# Nanobody substitutions against the toxin RelE

The target is the bacterial addiction module toxin RelE.

Target sequence: MTWSVTLAWKVELTDTAKKQLAKLDKTQAQRITKYLRRVMMLEDPRDAGKALTGNFRTYWRYRVGDYRVICELRDDELVIVAVMIGHRSEVYE

Starting nanobody, numbered sequentially along the chain: QVQLQESGGGLVQPGGSLRLSCAASGFTFRYYTMNWVRQAPGEGREWVSSISSYGDRIYYADSVKGRFTIARDNVKNTLYLLMDSLKSDDTAVYYCARRWYIRRGRVSAKVSWGQGTQVTVSS

Modelled complex:
């Protein structure tokens, strides 16, 4: 049996990411928010961005102009958790 | 392309045990939550268990909790289901699946799954 359901990922921001987003000028914050709305509509948010691998845990990095959004992707909850938002000079590539 | 191949099913008596395996290829296994789903004859598919990409979040259906154990090996790209204290109600074809999300009772992704492995529990 094949199920076809329109799925929407939910985006949540950590307190750190909220503060970082709030420090940006309005135009940049809107660009990042618009980008994340597009990512949450993907069947697999991994179809955009790039894995940012560490020793133990893999995060997902999205690029929005000169800014980077670091996310944890939770398939089991259908949640994208933005954990850090910052300028490329301040965030791992 | 995503490939999932289940194995380890068989015929067992009630109270018996089985270990199911699922070999995964065609995608980066360690990035994804993996699931076991089963289908008994004449019934719809029933979610059994899920394990997060790093194994730090594990979920079971009430019908199997305490009897089944899900595990994964991200080096060998293999998903496991250890089944103990098997009952006749556990008789089904068991599938491993990527992207089966039944949380909130209404969420279901497109499912990639194998051909399944038959588990039959009868005296």
């Amino acid at each position: 049996m094949t199920w076809s359901v329109t799925l929407a990922w939910k985006v949540e921001l950590t307190d750190t990411a909220k503060k970082q987003l709030a420090k940006l000028d309005k135009t940049q914050a809107q660009r990042i928010t618009k980008y994340l709305r597009r990512v949450m509509m993907l069947e697999d948010p991994r179809d955009a961005g790039k894995a940012l691998t560490g020793n133990f845990r893999t995060y997902w990095r999205y690029r929005v102009g000169d800014y980077r959004v670091i996310c944890e992707l939770r398939d089991d909850e259908l949640v994208i958790v933005a954990v850090m938002i910052g300028h490329r000079s301040e965030v791992y590539e | 392309q995503v490939q999932l191949q289940e194995s380890g099913g068989g015929l067992v008596q009630p109270g018996g045990s089985l270990r199911l395996s699922c070999a995964a290829s065609g995608f980066t296994f360690r990035y994804y939550t993996m699931n076991w789903v089963r289908q008994a004859p004449g019934e719809g598919r029933e979610w059994v268990s899920s394990i997060s990409s790093y194994g730090d979040r594990i979920y079971y259906a009430d019908s199997v909790k305490g009897r089944f154990t899900i595990a994964r090996d991200n080096v060998k790209n293999t998903l496991y289901l250890l089944m103990d204290s098997l009952k006749s109600d556990d008789t089904a074809v068991y599938y491993c699946a990527r992207r089966w999300y039944i949380r909130r009772g209404r969420v279901s992704a497109k499912v990639s799954w194998g051909q399944g492995t038959q588990v039959t529990v009868s005296s």

All structures and binding effects here are computed predictions, not laboratory observations.

1. Is the nanobody predicted to bind better with Y to N at position 54 and A to G at position 109? Its Y54, in CDR2, rests against target R57 and T58 and hydrogen-bonds to T58, while its A109, in CDR3, grazes target L7. No, predicted binding is worse, and the starting design remains the reference for comparison. The candidate has no reliable pose. Losing the ring's contacts may hurt, but the two substitutions cannot be separated.

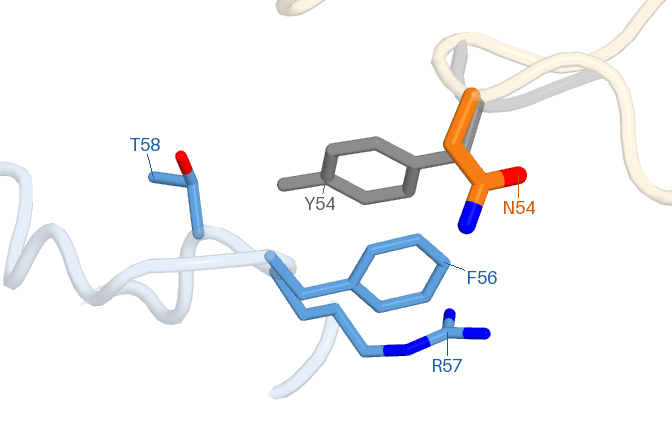
Y to N at position 54 is overlaid on the earlier pose, with the old side chain gray, the new one orange, and target F56, R57 and T58 blue. These views use one predicted model apiece and draw its polar contacts as dashes; the description keeps to bonds found in a majority of the models.

2. Is computed binding lower or higher after D to F at position 56 and Y to R at position 59? In CDR2, binder D56 forms a salt bridge with target R57, and binder Y59 lies against target D76 and hydrogen-bonds to it. Lower, the prediction says, so the reference stays. The new contacts are uncertain, though phenylalanine cannot keep the salt bridge, which may be part of the cost.

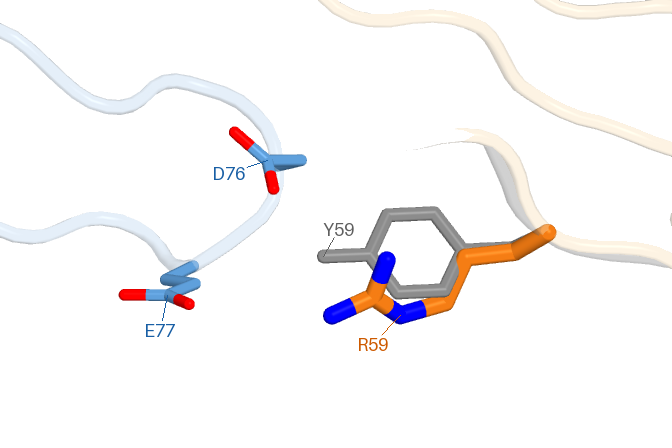
Y to R at position 59 is overlaid on the earlier pose beside target D76 and E77.

3. Would you expect Y to K at position 31 with S to I at position 52 to make a better binder? Binder Y31, in CDR1, sits against target A51, T58 and W60 and hydrogen-bonds through its backbone to target R46. Binder S52, in CDR2, brushes target D76. No, the candidate is predicted to bind worse. No dependable pose emerges, but a charged, flexible lysine seems a poor replacement for a ring beside tryptophan. The isoleucine may also contribute.

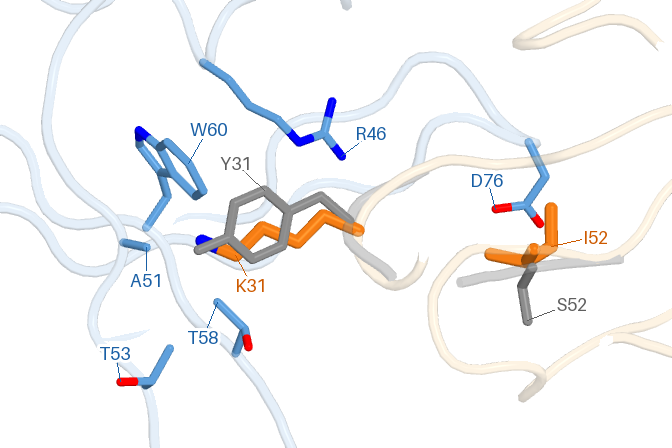
Y to K at position 31 and S to I at position 52 are overlaid on the earlier pose near target R46, A51, T58, W60 and D76.

4. Does Y to R at position 32 improve modelled binding? This CDR1 tyrosine lies against target D44 and R46 and hydrogen-bonds to D44. No, the candidate is predicted to bind worse, and its placement is uncertain. Arginine could in principle pair with target D44, but it would also bring positive charge near target R46 and remove a ring that probably suits both neighbors.

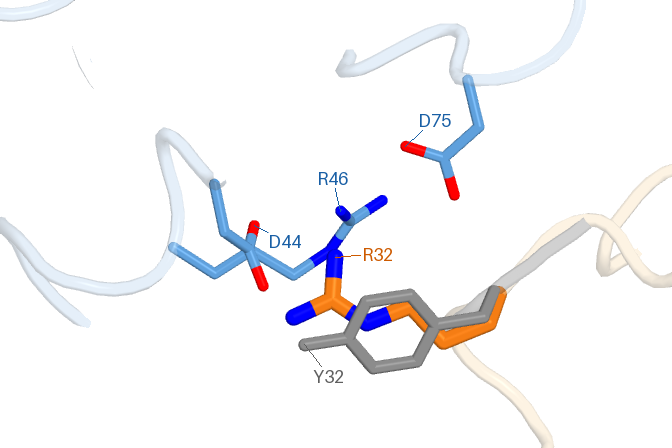
Y to R at position 32 is overlaid on the earlier pose near target D44, R46 and D75.

5. Is computed binding lower or higher after Y to G at position 101? This CDR3 tyrosine leans on target L78. Predicted binding is higher, and the candidate becomes the reference. G101 only grazes target D75 and L78, but binder R106 gains contact with target L7 and a hydrogen bond to the backbone of target A8. Binder R104 also leaves the vicinity of the like-charged target K10. Removing the ring probably lets the loop settle more comfortably.

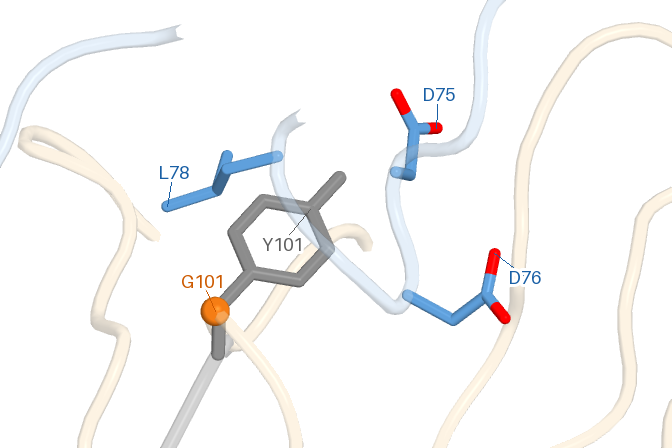
Y to G at position 101 is shown with target D75, D76 and L78.

6. Is it fair to expect a better binder from D to Y at position 56 and R to Q at position 57? Binder D56 pairs with target R57. The binder's own R57 forms salt bridges with target E72 and D76, while touching target R74 and sitting near target R57, both positive. No, predicted binding is far worse. There is no trustworthy pose, but neutralizing both side chains removes their salt bridges, which likely outweighs any relief from repulsion.

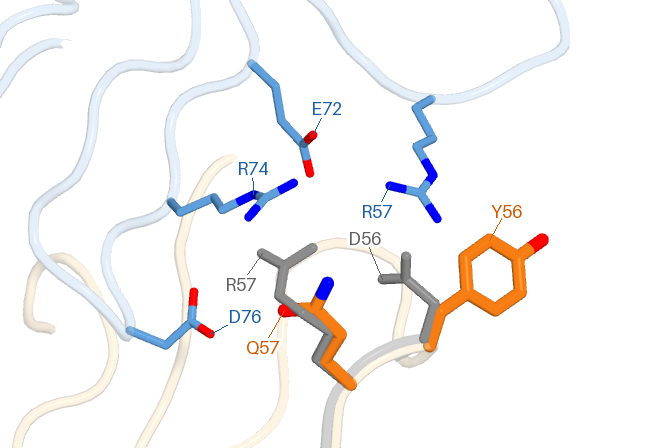
D to Y at position 56 and R to Q at position 57 are overlaid on the earlier pose near target R57, E72, R74 and D76.

7. Is the nanobody expected to bind better with Y to F at position 32 and V to K at position 107? Its Y32 touches target D44 and R46, hydrogen-bonding to D44, and its V107, in CDR3, skims target W3, S4, V5, L7 and L78. No, it is predicted to bind far worse, with no clear pose. Phenylalanine lacks the hydrogen-bonding hydroxyl, and lysine brings charge to a largely nonpolar patch. Either could be responsible.

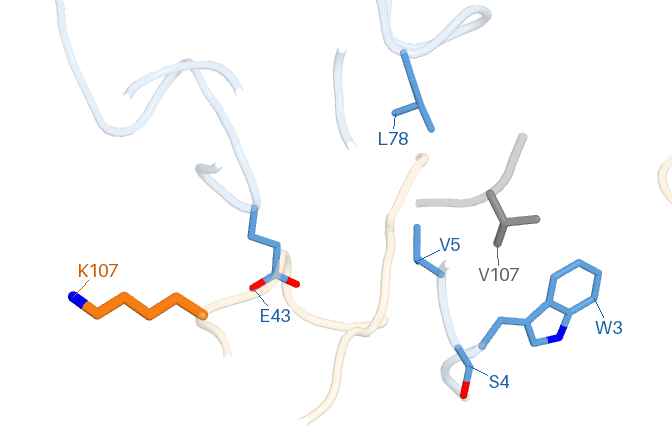
V to K at position 107 is overlaid on the earlier pose near target W3, S4, V5, E43 and L78.

8. Is predicted binding lower or higher after R to S at position 106 and S to F at position 108? In CDR3, R106 touches target L7 and L78 and hydrogen-bonds to the target backbone at A8, E77 and L78. Binder S108 brushes target V5 and L78. Neither: computed binding is essentially the same, and the reference stays. S106 makes no lasting contact, and F108 just reaches target S4 and V5. The contacts do not explain why losing the arginine costs so little.

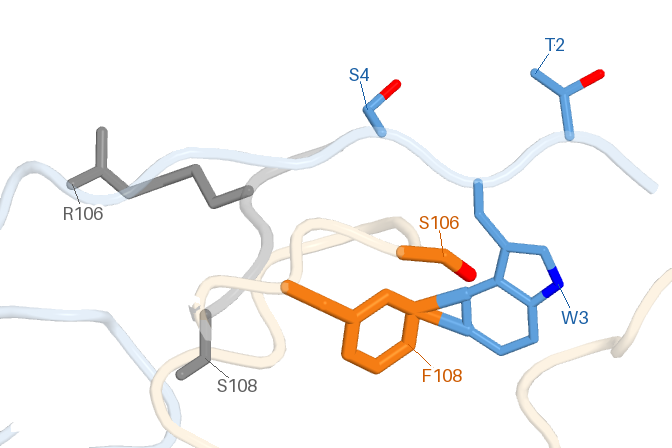
R to S at position 106 and S to F at position 108 are shown near target T2, W3 and S4, with the old binder overlaid on the new pose.

9. Would you agree that Y to F at position 32 with R to K at position 99 improves on the reference? Binder Y32 meets target D44 and R46, with a hydrogen bond to D44, and R99 in CDR3 forms a salt bridge with target E43. The prediction disagrees: modelled binding is far worse, and the pose is unresolved. Both candidates carrying F32 fare badly, which suggests that the hydroxyl matters, although neither tests it alone.

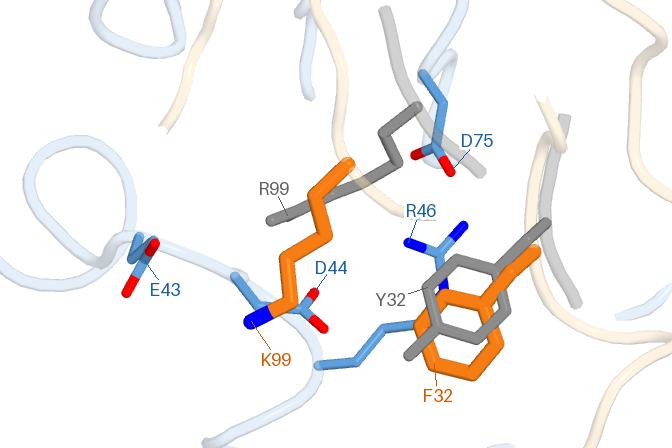
Y to F at position 32 and R to K at position 99 are shown with target E43, D44, R46 and D75.

10. Does modelled binding improve with R to S at position 57 and Y to N at position 59? Binder R57 forms salt bridges with target E72 and D76 beside target R57 and R74, and binder Y59 touches and hydrogen-bonds to target D76. No, predicted binding is far worse. The candidate cannot be placed reliably, but these short, neutral side chains plausibly loosen CDR2's hold on the acidic residues.

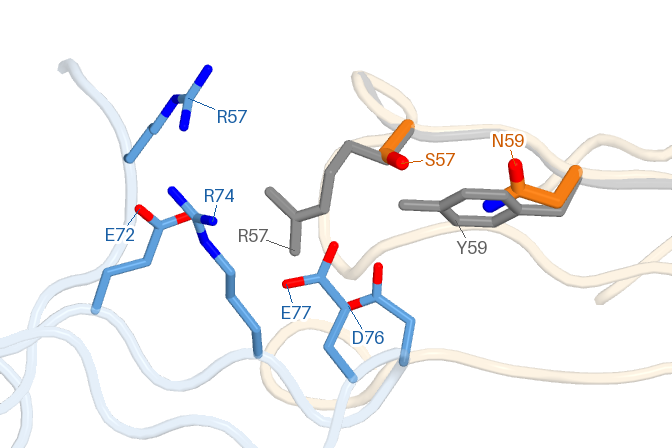
R to S at position 57 and Y to N at position 59 are overlaid on the earlier pose near target E72, R74 and D76.

11. Is computed binding lower or higher after G to N at position 101? The binder's glycine makes only light contact with target D75 and L78. Lower, by prediction, so G101 stays. The new contacts are uncertain. Glycine has now outranked both tyrosine and asparagine here, suggesting that the loop needs its small size or its backbone freedom.

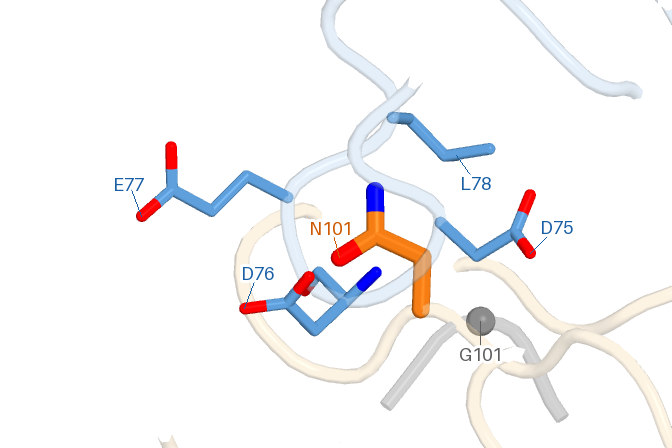
G to N at position 101 is shown with target D75, D76, E77 and L78.

12. Is it fair to expect a better binder from R to G at position 99 and A to G at position 109? Binder R99 has a salt bridge to target E43, and binder A109 grazes target V5. Yes, predicted binding is far better, and this becomes the reference. The glycines touch little: G99 brushes target D75, and G109 target T6 and E43. However, binder W100 gains a hydrogen bond to target D75, and binder R103 gains salt bridges to target D76 and E77. Meanwhile binder Y54 loses its hydrogen bonds to target T58, and binder T33 its packing against target D76. Together the glycines may free CDR3 to fit the acidic loop.

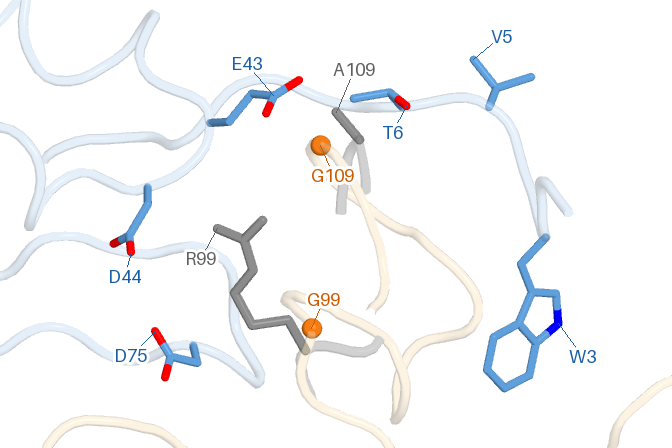
R to G at position 99 and A to G at position 109 are shown with target V5, T6, E43 and D75.

13. Is the nanobody predicted to bind better with Y to K at position 31 alone? Its Y31 now rests on target A51 and W60, with a backbone hydrogen bond to target R46. No, modelled binding is far worse, and no reliable pose emerges. This time the loss belongs to one substitution. Lysine could still offer the backbone bond, so the likely problem is the missing ring, or added positive charge near target R46.

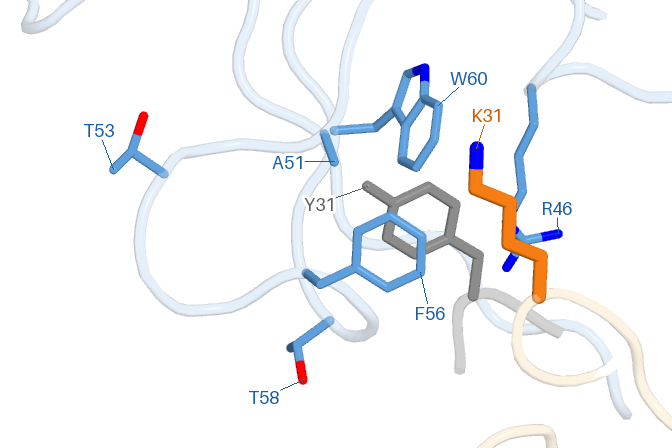
Y to K at position 31 is shown with target R46, A51, T58 and W60.

14. Is modelled binding lower or higher after R to Y at position 57 and R to K at position 106? Binder R57 lies against target R74 and now forms salt bridges with target D76 and E77, while binder R106 touches target L7. Predicted binding is lower. Y57 contacts and hydrogen-bonds to target R57, K106 skims target L78, and binder T33 gains a hydrogen bond to target D75. These contacts probably fail to repay the lost salt bridges, though either substitution may contribute.

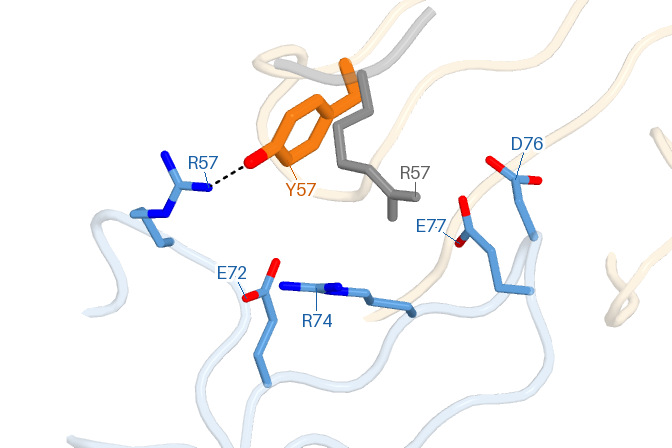
R to Y at position 57 is shown with target R57, R74, D76 and E77.

15. Would you agree that W to V at position 100 improves on the reference? This CDR3 tryptophan sits against target W9, D44, D75 and L78 and hydrogen-bonds to D75. The prediction disagrees: computed binding is far worse. Valine reaches only target W9 and D75, without the hydrogen bond. Binder Y32 also loses target D44, and binder R103 its salt bridge to target D76, while binder Y54 and Y59 gain hydrogen bonds. The large indole ring seems to support neighboring contacts as well as its own.

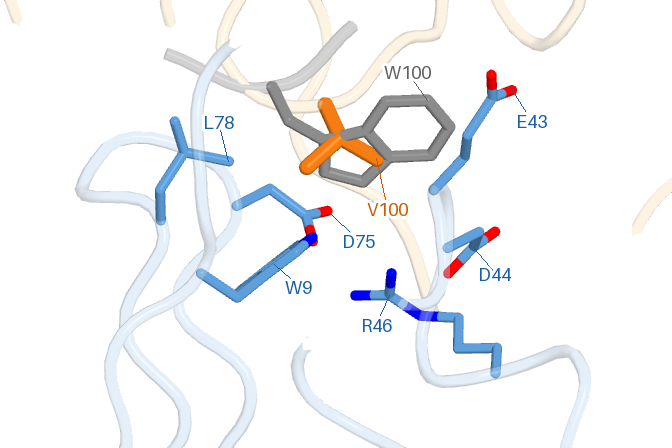
W to V at position 100 is shown with target W9, D44, D75 and L78.

16. Does modelled binding improve with Y to F at position 54 and R to I at position 104? Binder Y54 lies on target F56 and R57 and hydrogen-bonds to the F56 backbone. Binder R104, in CDR3, touches target E77 and forms a salt bridge with it. Yes, predicted binding is far better, making this the reference. F54 and I104 keep the packing without those polar bonds, and binder R103 gains packing against target D76. Nonpolar side chains may be cheaper to bury here, but the contacts do not explain so large a gain or show which substitution supplies it.

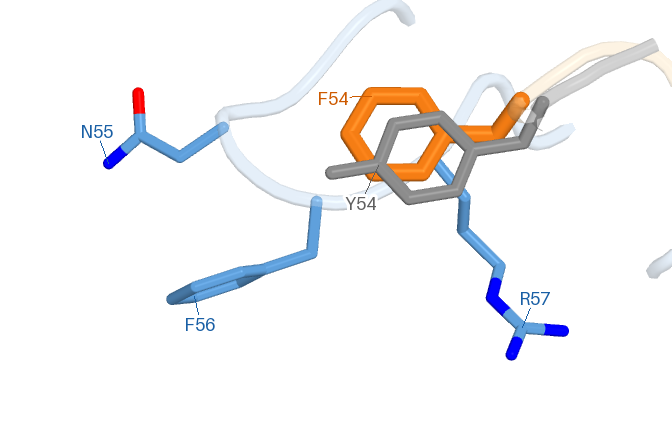
Y to F at position 54 is shown with target N55, F56 and R57.

17. Is computed binding lower or higher after F to N at position 54 and S to L at position 108? Binder F54 rests on target F56 and R57. Binder S108 touches target L7 and L78 and hydrogen-bonds to the L7 backbone. Neither: predicted binding is about equal, and the reference stays. N54 has no stable contact, while L108 settles against target W9, E43 and L78. A gain at one site may offset a loss at the other.

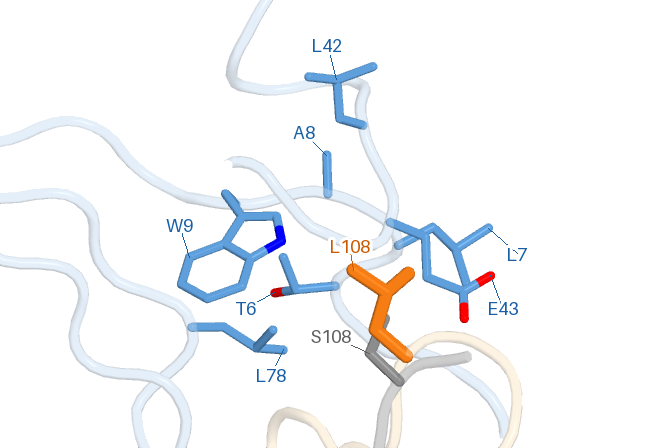
S to L at position 108 is shown with target L7, W9, E43 and L78.

18. Is it fair to expect W to V at position 100 to help now that the binder carries F54 and I104? Here W100 contacts target W9, E43, D44 and D75, hydrogen-bonding to D75. No, predicted binding is again far worse. Valine touches target W9, D75 and L78, and binder K110 loses its backbone hydrogen bond to target E43. New contacts from binder Y59 to target D76 and binder I102 to target W3 apparently cannot replace the indole's reach and hydrogen bond.

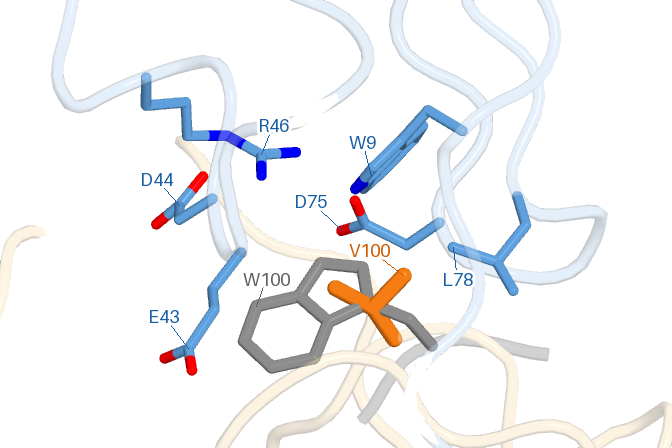
W to V at position 100 is shown with target W9, E43, D44, D75 and L78.

19. Is the nanobody expected to bind better with F to D at position 54 and W to K at position 100? Its F54 meets target F56 and R57, and its W100 spans target W9, E43, D44 and D75, with a hydrogen bond to D75. No, computed binding is far worse. D54 hydrogen-bonds to the backbone of target T58, K100 touches target W9 and D75 without forming a salt bridge, and binder Y32 loses its packing against target D44. Losing the tryptophan is a likely cause, given the valine results, though D54 may add to it.

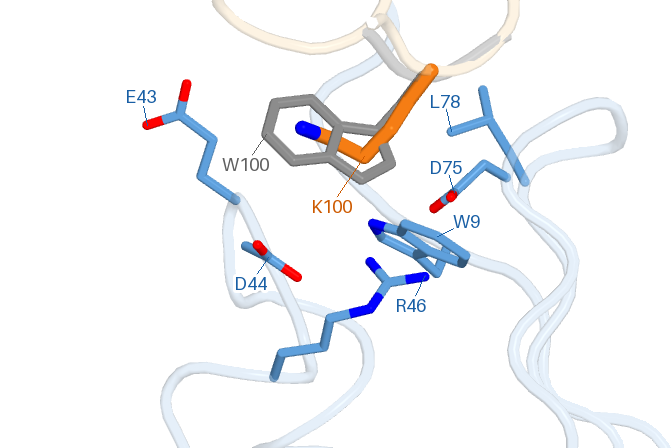
W to K at position 100 is shown with target W9, E43, D44 and D75.

The best design overall is candidate 16, predicted to bind far better than the start and with a confidently modelled interface. It carries Y to F at position 54, R to G at position 99, Y to G at position 101, R to I at position 104 and A to G at position 109.

Final sequence: QVQLQESGGGLVQPGGSLRLSCAASGFTFRYYTMNWVRQAPGEGREWVSSISSFGDRIYYADSVKGRFTIARDNVKNTLYLLMDSLKSDDTAVYYCARGWGIRIGRVSGKVSWGQGTQVTVSS

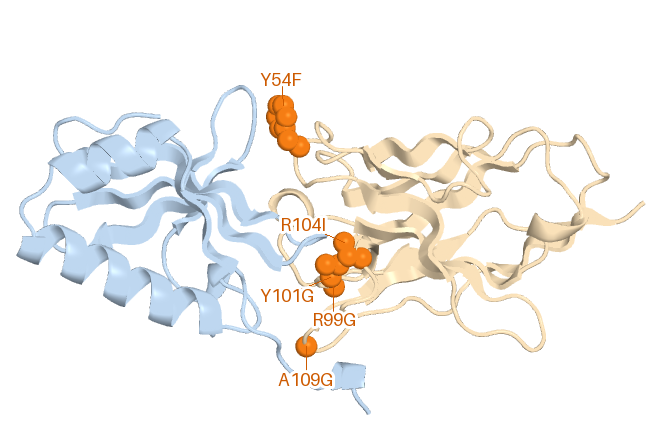
The whole final complex shows the target in pale blue and the binder in pale orange, with side chains that differ from the start as orange spheres.

Against RelE, the predictions favor a binder that combines aromatic packing with a grip on the target's acidic loop of D75, D76 and E77. Single substitutions give the clearest support to three binder rings: Y31 against target A51 and W60, Y32 against target D44 and R46, and W100 against target W9 and D75. The last two also supply side-chain hydrogen bonds to aspartates.

The favored charges have specific partners: binder D56 with target R57, binder R57 with target D76, and binder R103 with target D76 and E77. This evidence is less direct, because positions 56 and 57 change only in paired substitutions and position 103 never changes.

In CDR3, the predictions favor glycine at position 101, whose backbone hydrogen-bonds to that of target D75 in the final design, and the glycine pair at 99 and 109. They also favor nonpolar F54 and I104 together. Binder positions 106 and 108 appear more tolerant in some combinations. The predictions argue against lysine at 31, arginine at 32, valine or probably lysine at 100, tyrosine or asparagine at 101, and stripping CDR2 of its salt bridges. Even beside the target's acidic residues, they prefer a well-fitted ring at 32 and 100 to another positive charge.